Designing a minibinder for Rhodotorula PEBP

The target is the phosphatidylethanolamine-binding protein PEBP from Rhodotorula: MAATPAETMQALREHNVVPEVLSDTDVANFKGFLKVHYPEHTIAQGEAIPRAGTLSQPDLEFPDADTDATYTIIMTDPDLTHGNDKIAGQVRHWLRTGVKFDPTSKRSTLSPTPVAQNDYVPPSPLHGTGKHRYVFIAAKEPPSYAGPQNKNYPLDGPADLKDRMRWNASEYIQEEGLTVEAVGFMRVDADLAASKDNILLTAEAIKNAVVGK

The starting design is a 93-residue minibinder: SHKELFEVLEVVLEMFEEILKAENKKEVRKIVKEYMPILYEMVQNSTEDSKGMKILKSTIIKGKSYVDNNDDEDSGLIVADMIVLNVHIILSL

Backbone model:
């Protein structure tokens, strides 16, 4: 059932997750597939899945995790503009520090008081931009990690789209001294519900900008 | 200081509020086709020389052309989503 590390790396390269999201240097310590469990479906690596199956925060499973270590979990979407437009960067859908993997189940256990987090925001790909790759990364934290040293990204609180875009996961990982050990990904298409969710958030952003002027 | 930009964004907001009431893709397309000529006139008549207005103008011109030339049932949503993306880019400047 679980893909081998070699099979996982092959899929990452075939879909350009390496090198577009994670460089060859980033994956030097890669150990294998990060399993992503939604309530009704476990994601096969690179699987195209309906958005409706991704609406809640998933459980993660990392069979080869160092169970004495803590990990930063990242979910990133490099496909917001579906091309060479670097203005938008990647979109950060989820980030949580201090995550451990249970020694028996190998499932993720989230710290009740993480040092940094952005809540899980479901995939919301835009019509006309193709299927988006949603990349899940388990990156081992250095011993005694005191939390992010970066000042460039708002990693506390609810963070809206403008706070989650224009980011680069590989640069963050390198700046924070994190070590990528497991990666999984899925591909998701747009639907009407996603557009209405995005439109609602955008309407609120316009209202806030107008009031602030 | 961005007066015209925010005037156009207020009309975008009106269009979005109507789209939120829509029940299907065809209704969205109808709403987009009603608003894009208004938005197009506003950006074409604007003299504001800001990065945000340049982005918004390009977005509106491309979007109007797209929905005018495509009968695909998704065409309204494609344009609306294009506007969503570029508004967030503008607001992040």
């Amino acid at each position: 059932m679980a893909a081998t590390p070699a099979e996982t790396m092959q899929a990452l390269r075939e879909h350009n997750v390496v090198p577009e999201v994670l460089s060859d240097t980033d994956v030097a310590n890669f150990k294998g597939f990060l399993k992503v469990h939604y309530p009704e479906h476990t994601i096969a690596q690179g699987e195209a899945i309906p958005r409706a199956g991704t609406l809640s925060q998933p459980d993660l499973e990392f069979p080869d995790a160092d169970t004495d270590a803590t990990y930063t979990i990242i979910m990133t979407d490099p496909d917001l503009t579906h091309g060479n437009d670097k203005i938008a960067g990647q979109v950060r859908h989820w980030l949580r520090t201090g995550v451990k993997f249970d020694p028996t189940s190998k499932r993720s256990t989230l710290s009740p008081t993480p040092v940094a987090q952005n809540d899980y925001v479901p995939p919301s790909p835009l019509h006309g931009t193709g299927k988006h790759r949603y990349v899940f990364i388990a990156a081992k934290e250095p011993p005694s990690y005191a939390g992010p040293q970066n000042k460039n990204y708002p990693l506390d609180g609810p963070a809206d789209l403008k706070d989650r875009m224009r980011w680069n996961a590989s640069e963050y990982i390198q700046e924070e001294g994190l070590t990528v050990e497991a990666v999984g990904f899925m591909r998701v298409d747009a639907d009407l519900a996603a557009s209405k969710d995005n439109i609602l958030l955008t309407a609120e952003a316009i209202k806030n900008a107008v009031v602030g002027k | 200081s961005h007066k015209e930009l925010f005037e156009v964004l207020e009309v975008v907001l009106e269009m979005f509020e109507e789209i939120l009431k829509a029940e299907n893709k065809k209704e969205v397309r109808k709403i987009v086709k009603e608003y894009m000529p208004i938005l197009y006139e506003m950006v074409q008549n604007s003299t504001e020389d800001s990065k945000g207005m340049k982005i918004l103008k390009s977005t509106i011109i491309k979007g109007k052309s797209y929905v005018d030339n495509n009968d695909d049932e998704d065409s309204g949503l494609i344009v609306a989503d294009m506007i969503v993306l570029n508004v967030h880019i503008i607001l992040s400047l």

The site centres on a helical stretch of the target from Leu192 to Val210, flanked by Leu161 and by loops carrying Leu80 to His82, Leu126 and His127. The binder meets it mainly with helices 1 and 4. All structures and binding effects here come from computing and evaluating modelled interfaces, not from measurement. Each candidate is compared with the working design, the best so far.

1. What happens with F16W in helix 1, D81K and L91F in helix 4, and L93E at the binder's tip? Prediction: computed binding drops sharply. The model cannot place this candidate reliably, so its contacts are unknown. Originally, Phe16 and Leu91 lie against the target helix, Leu93 has no lasting partner, and Asp81 hydrogen-bonds to the target's His127 and Ser195. Reversing that charge is a plausible cause, but four simultaneous substitutions cannot be disentangled.

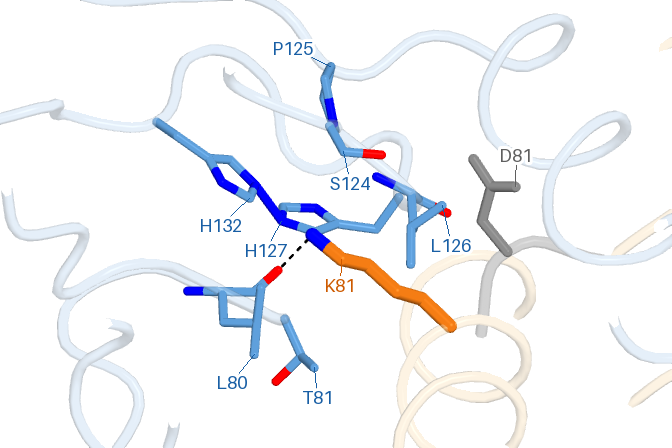
D81K near target Leu126 and His127, with the old side chain gray, the new one orange and target residues blue. These views use one predicted model apiece and draw its polar contacts as dashes; the text follows the consensus of the predictions, so the two can differ.

2. What does L13V, a smaller side chain in helix 1, do? Prediction: essentially no change. Leu13 touches the target's Ala203, Ile206 and Lys207, and valine keeps the first two. Binder Leu9 takes up a contact with Ile206 as Phe16 gives one up, suggesting that neighbours can share this hydrophobic surface. The starting design stays.

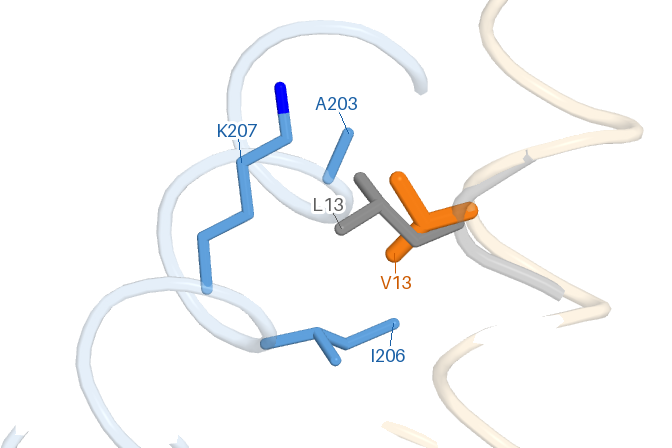
L13V with target Ala203, Ile206 and Lys207.

3. Does S50T, in a binder loop, make a difference? Prediction: the candidate comes out level. Neither serine nor threonine engages the target, so the added methyl group has nothing to bind. It is not adopted.

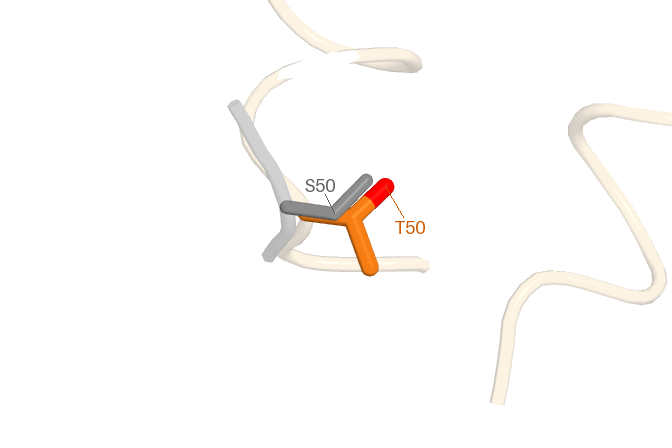
S50T, with no target residue near enough to draw.

4. How about N86D, which adds a negative charge to helix 4? Prediction: computed binding holds steady. Neither side chain has a regular partner on the target, which probably explains why the charge is tolerated. The working design is unchanged.

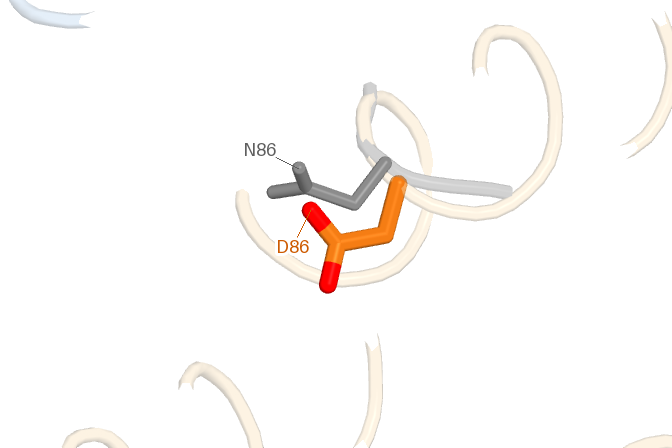
N86D, with no target residue close enough to show.

5. What follows from lengthening a helix 1 side chain with V12L? Prediction: neither gain nor loss. Val12 only grazes the target's Ile206, and leucine makes no consistent contact, so little seems to be at stake. Valine remains.

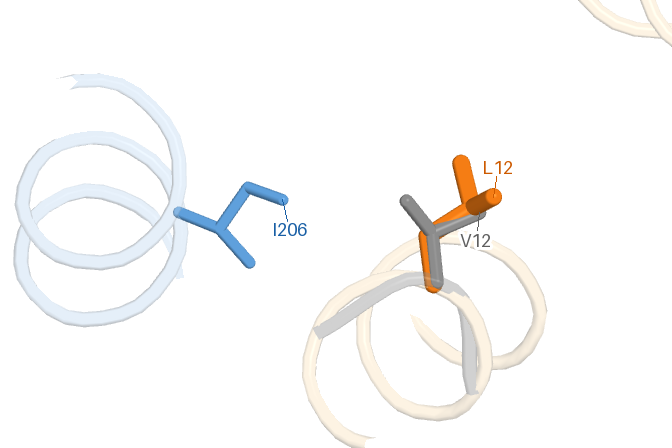
V12L beside target Ile206.

6. How does D81H, in helix 4, fare? Prediction: it is expected to be a weaker binder. Histidine still rests against the target's Leu126 and hydrogen-bonds to the backbone of His127, but it loses aspartate's other hydrogen bonds, to His127 and Ser195. A compact carboxylate can accept several hydrogen bonds at once, which the larger ring apparently cannot match here. Asp81 stays.

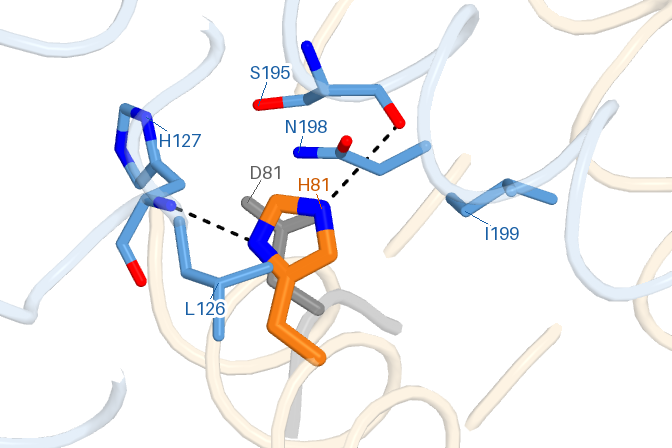
D81H with target Leu126, His127 and Ser195.

7. What does H88W, further along helix 4, bring? Prediction: computed binding goes up. His88 contacts the target's Leu161 and Thr202 and hydrogen-bonds to the latter. Tryptophan keeps all of this and also reaches Lys162, Leu201 and Ala205. Its indole probably buries more nonpolar surface while still offering a hydrogen-bond donor. This candidate becomes the working design.

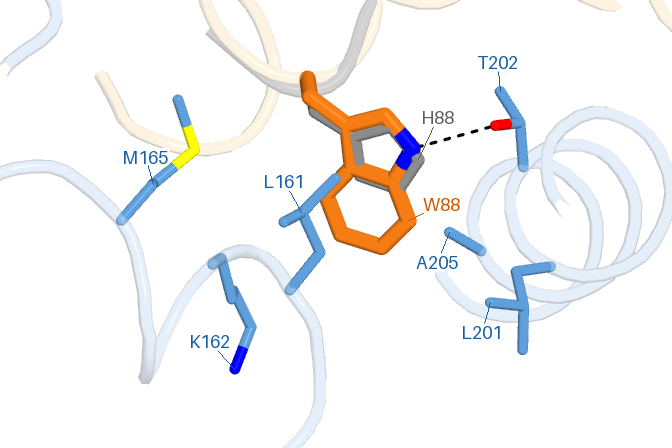
H88W among target Leu161, Lys162, Leu201, Thr202 and Ala205.

8. What if L20D in helix 1 joins L77E, V84L and V87K in helix 4? Prediction: the candidate scores far below the working design. No dependable bound arrangement emerges. Beforehand, Leu20 covers the target's Lys196, Ile199 and Leu200; Leu77 meets His127 and Leu192; Val84 meets Ile199; and Val87 meets Thr202 and Ile206. Burying three new charges against this largely nonpolar surface is likely to be costly, though no substitution is isolated. None is kept.

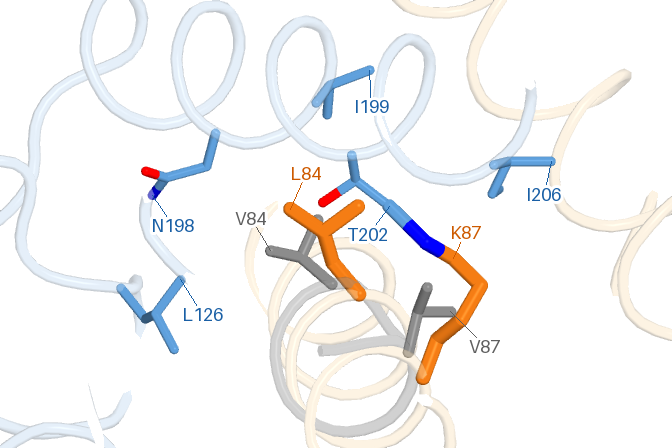
V84L and V87K near target Ile199, Thr202 and Ile206.

9. What comes of V12I and L13V in helix 1, with L85Y and N86D in helix 4? Prediction: the candidate comes out ahead. Tyr85 retains leucine's contacts with the target's Leu80, Thr81 and Leu126 and adds His82, while binder Trp88 shifts from Lys162 and Leu201 towards Leu126 and Asn198. Ile12 still just brushes Ile206, Val13 holds Ile206 and Lys207 but leaves Ala203, and Asp86 has no partner. Since L13V and N86D each made little difference earlier, the broad tyrosine ring is an attractive explanation, but it is never tested alone. All four pass into the working design.

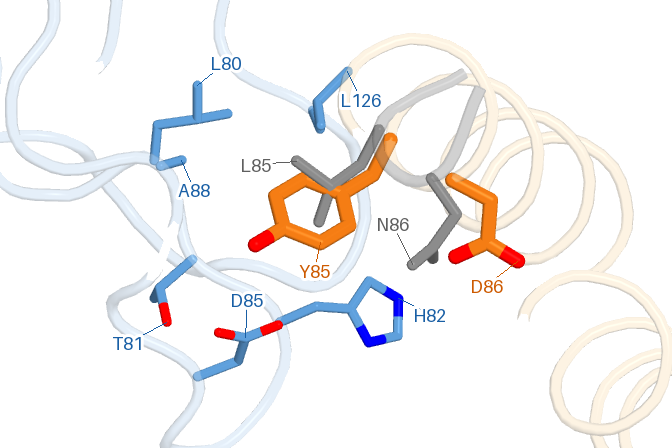
L85Y and N86D, with target Leu80, Thr81, His82 and Leu126.

10. Does A22T, in the loop after helix 1, matter? Prediction: the two designs are about even. Both residues hydrogen-bond to the target's Lys196 through their backbone, which needs no particular side chain. Binder Glu23 gains a salt bridge to Lys196, and Tyr85 a hydrogen bond to target Asp85, yet neither brings a clear computed benefit. Ala22 is retained.

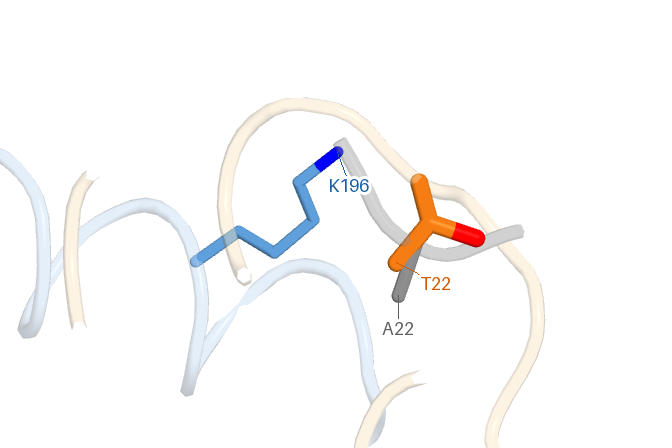
A22T next to target Lys196.

11. What is the effect of D81W in helix 4? Prediction: a large loss. Tryptophan lies against the target's Leu80, Leu126 and Asn198, but all of aspartate's hydrogen bonds to His127 and Ser195 vanish. Binder Tyr85 also loses touch with target His82 and Leu126. Together with the histidine result, this suggests that bulk cannot replace the polar network at this position. The substitution is dropped.

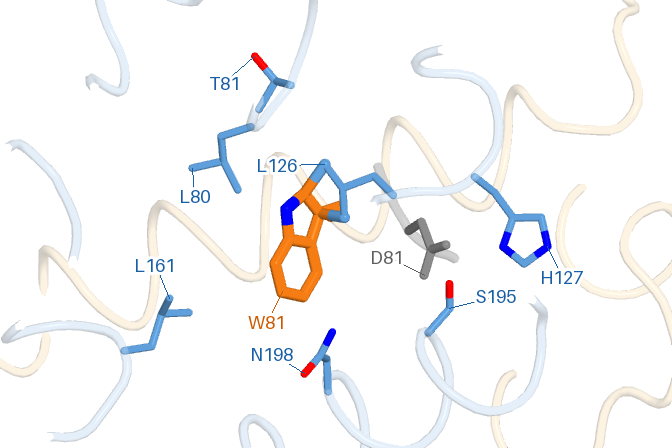
D81W with target Leu80, Leu126, His127, Ser195 and Asn198.

12. What about exchanging isomers with I19L in helix 1? Prediction: computed binding barely moves. Both side chains contact the target's Ile199, so the position of the branch seems unimportant. Ile19 stays.

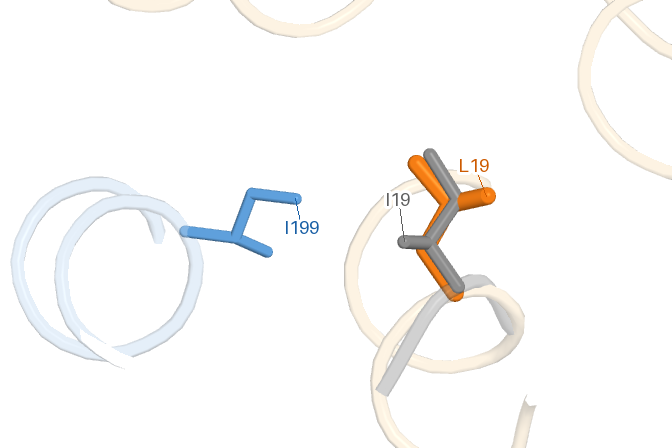
I19L against target Ile199.

13. Where do I12L and E17Q in helix 1, with Y85T and V87I in helix 4, leave the design? Prediction: far behind. Gln17 cannot form glutamate's salt bridge with the target's Lys207, and the short Thr85 keeps only His82 of tyrosine's four partners. Ile87 preserves valine's contacts with Thr202 and Ile206, while Leu12 gives up a marginal touch on Ile206. The lost charge pair and reduced loop coverage are the likeliest causes, in unknown proportion. The working design stands.

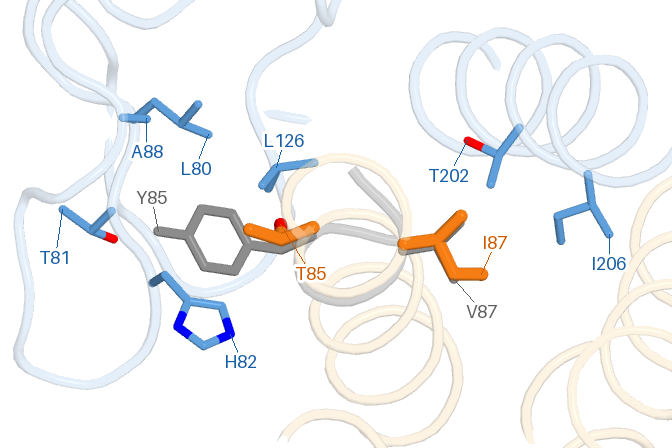
Y85T and V87I with target Leu80, Thr81, His82, Leu126, Thr202 and Ile206.

14. How does the binder respond to N24W in a loop, plus A80M, L91F and S92E in helix 4? Prediction: it is expected to be a much weaker binder. Asn24 skims the target's Leu192, whereas Trp24 settles against Ser195, Lys196 and Ile199. Met80 makes fuller contact with Ile199, Phe91 keeps leucine's partners, and position 92 remains barely within reach of Lys162. However, binder Leu20 and Ala22 both lose their backbone hydrogen bonds to Lys196. The new bulk may displace this end of helix 1, though no single substitution can be blamed. All four are discarded.

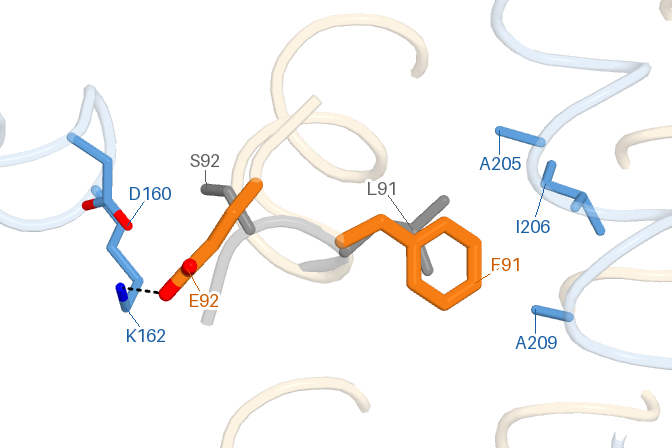
L91F and S92E near target Lys162, Ala205, Ile206 and Ala209, with the old binder laid onto the new pose.

15. What results from V13I, F16W and E17H in helix 1, with A80F in helix 4? Prediction: computed binding goes down. Ile13 loses valine's contacts with the target's Ile206 and Lys207, and His17 forfeits the Lys207 salt bridge. Trp16 keeps Ile199 and Thr202 and trades Ala203 for Ile206. Phe80 reaches Ser195 and Ile199, while binder Val84 loses Ile199. The larger rings apparently fail to offset the losses, although the individual effects are unresolved. Nothing is carried forward.

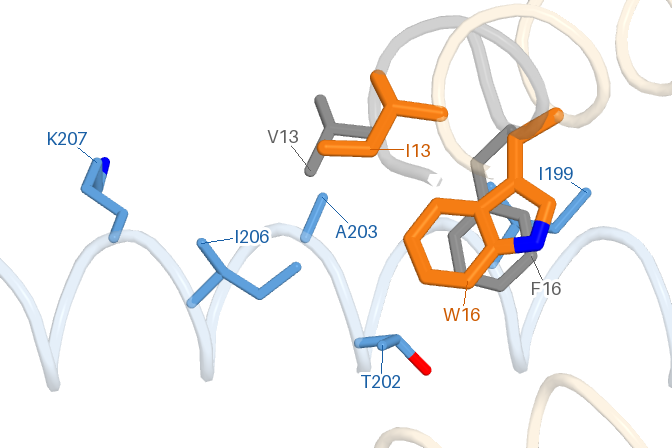
F16W and V13I with target Ile199, Thr202, Ala203, Ile206 and Lys207.

The best design overall is candidate 9, carrying V12I, L13V, L85Y, N86D and H88W, with a large predicted gain over the start and a confidently modelled interface: SHKELFEVLEVIVEMFEEILKAENKKEVRKIVKEYMPILYEMVQNSTEDSKGMKILKSTIIKGKSYVDNNDDEDSGLIVADMIVYDVWIILSL

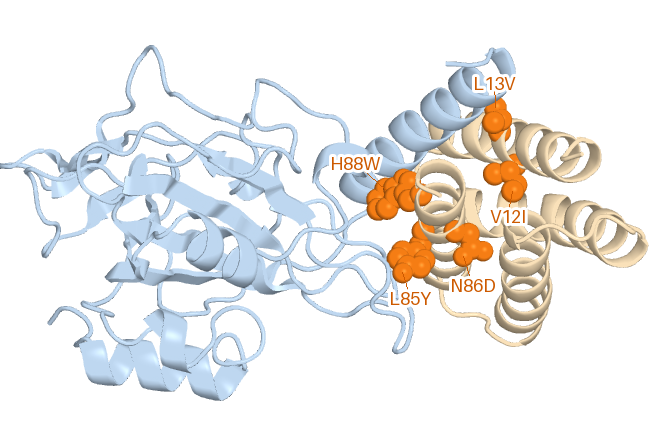
The final complex, with the target pale blue, the binder pale orange and side chains that differ from the start as orange spheres.

What, then, does this target want? The predictions favor a small hydrogen-bond acceptor and a large aromatic on binder helix 4: Asp81, facing the target's His127 and Ser195, and Trp88, reaching Leu161 while hydrogen-bonding to Thr202. Single substitutions support both. With evidence only from combinations, they also favor Tyr85 across the target's Leu80 to His82 loop, and Glu17 opposite Lys207.

Around these, the favored designs keep nonpolar side chains at binder positions 13, 16, 20, 77, 84, 87 and 91, covering the target helix around Ile199, Thr202 and Ile206, and preserve backbone hydrogen bonds from positions 20 and 22 to Lys196. Binder positions 12, 13, 19, 22, 50 and 86 each tolerate a modest change. The predictions argue against rings at position 81 and, less directly, against charges in the nonpolar face or added bulk that disturbs the bonds to Lys196.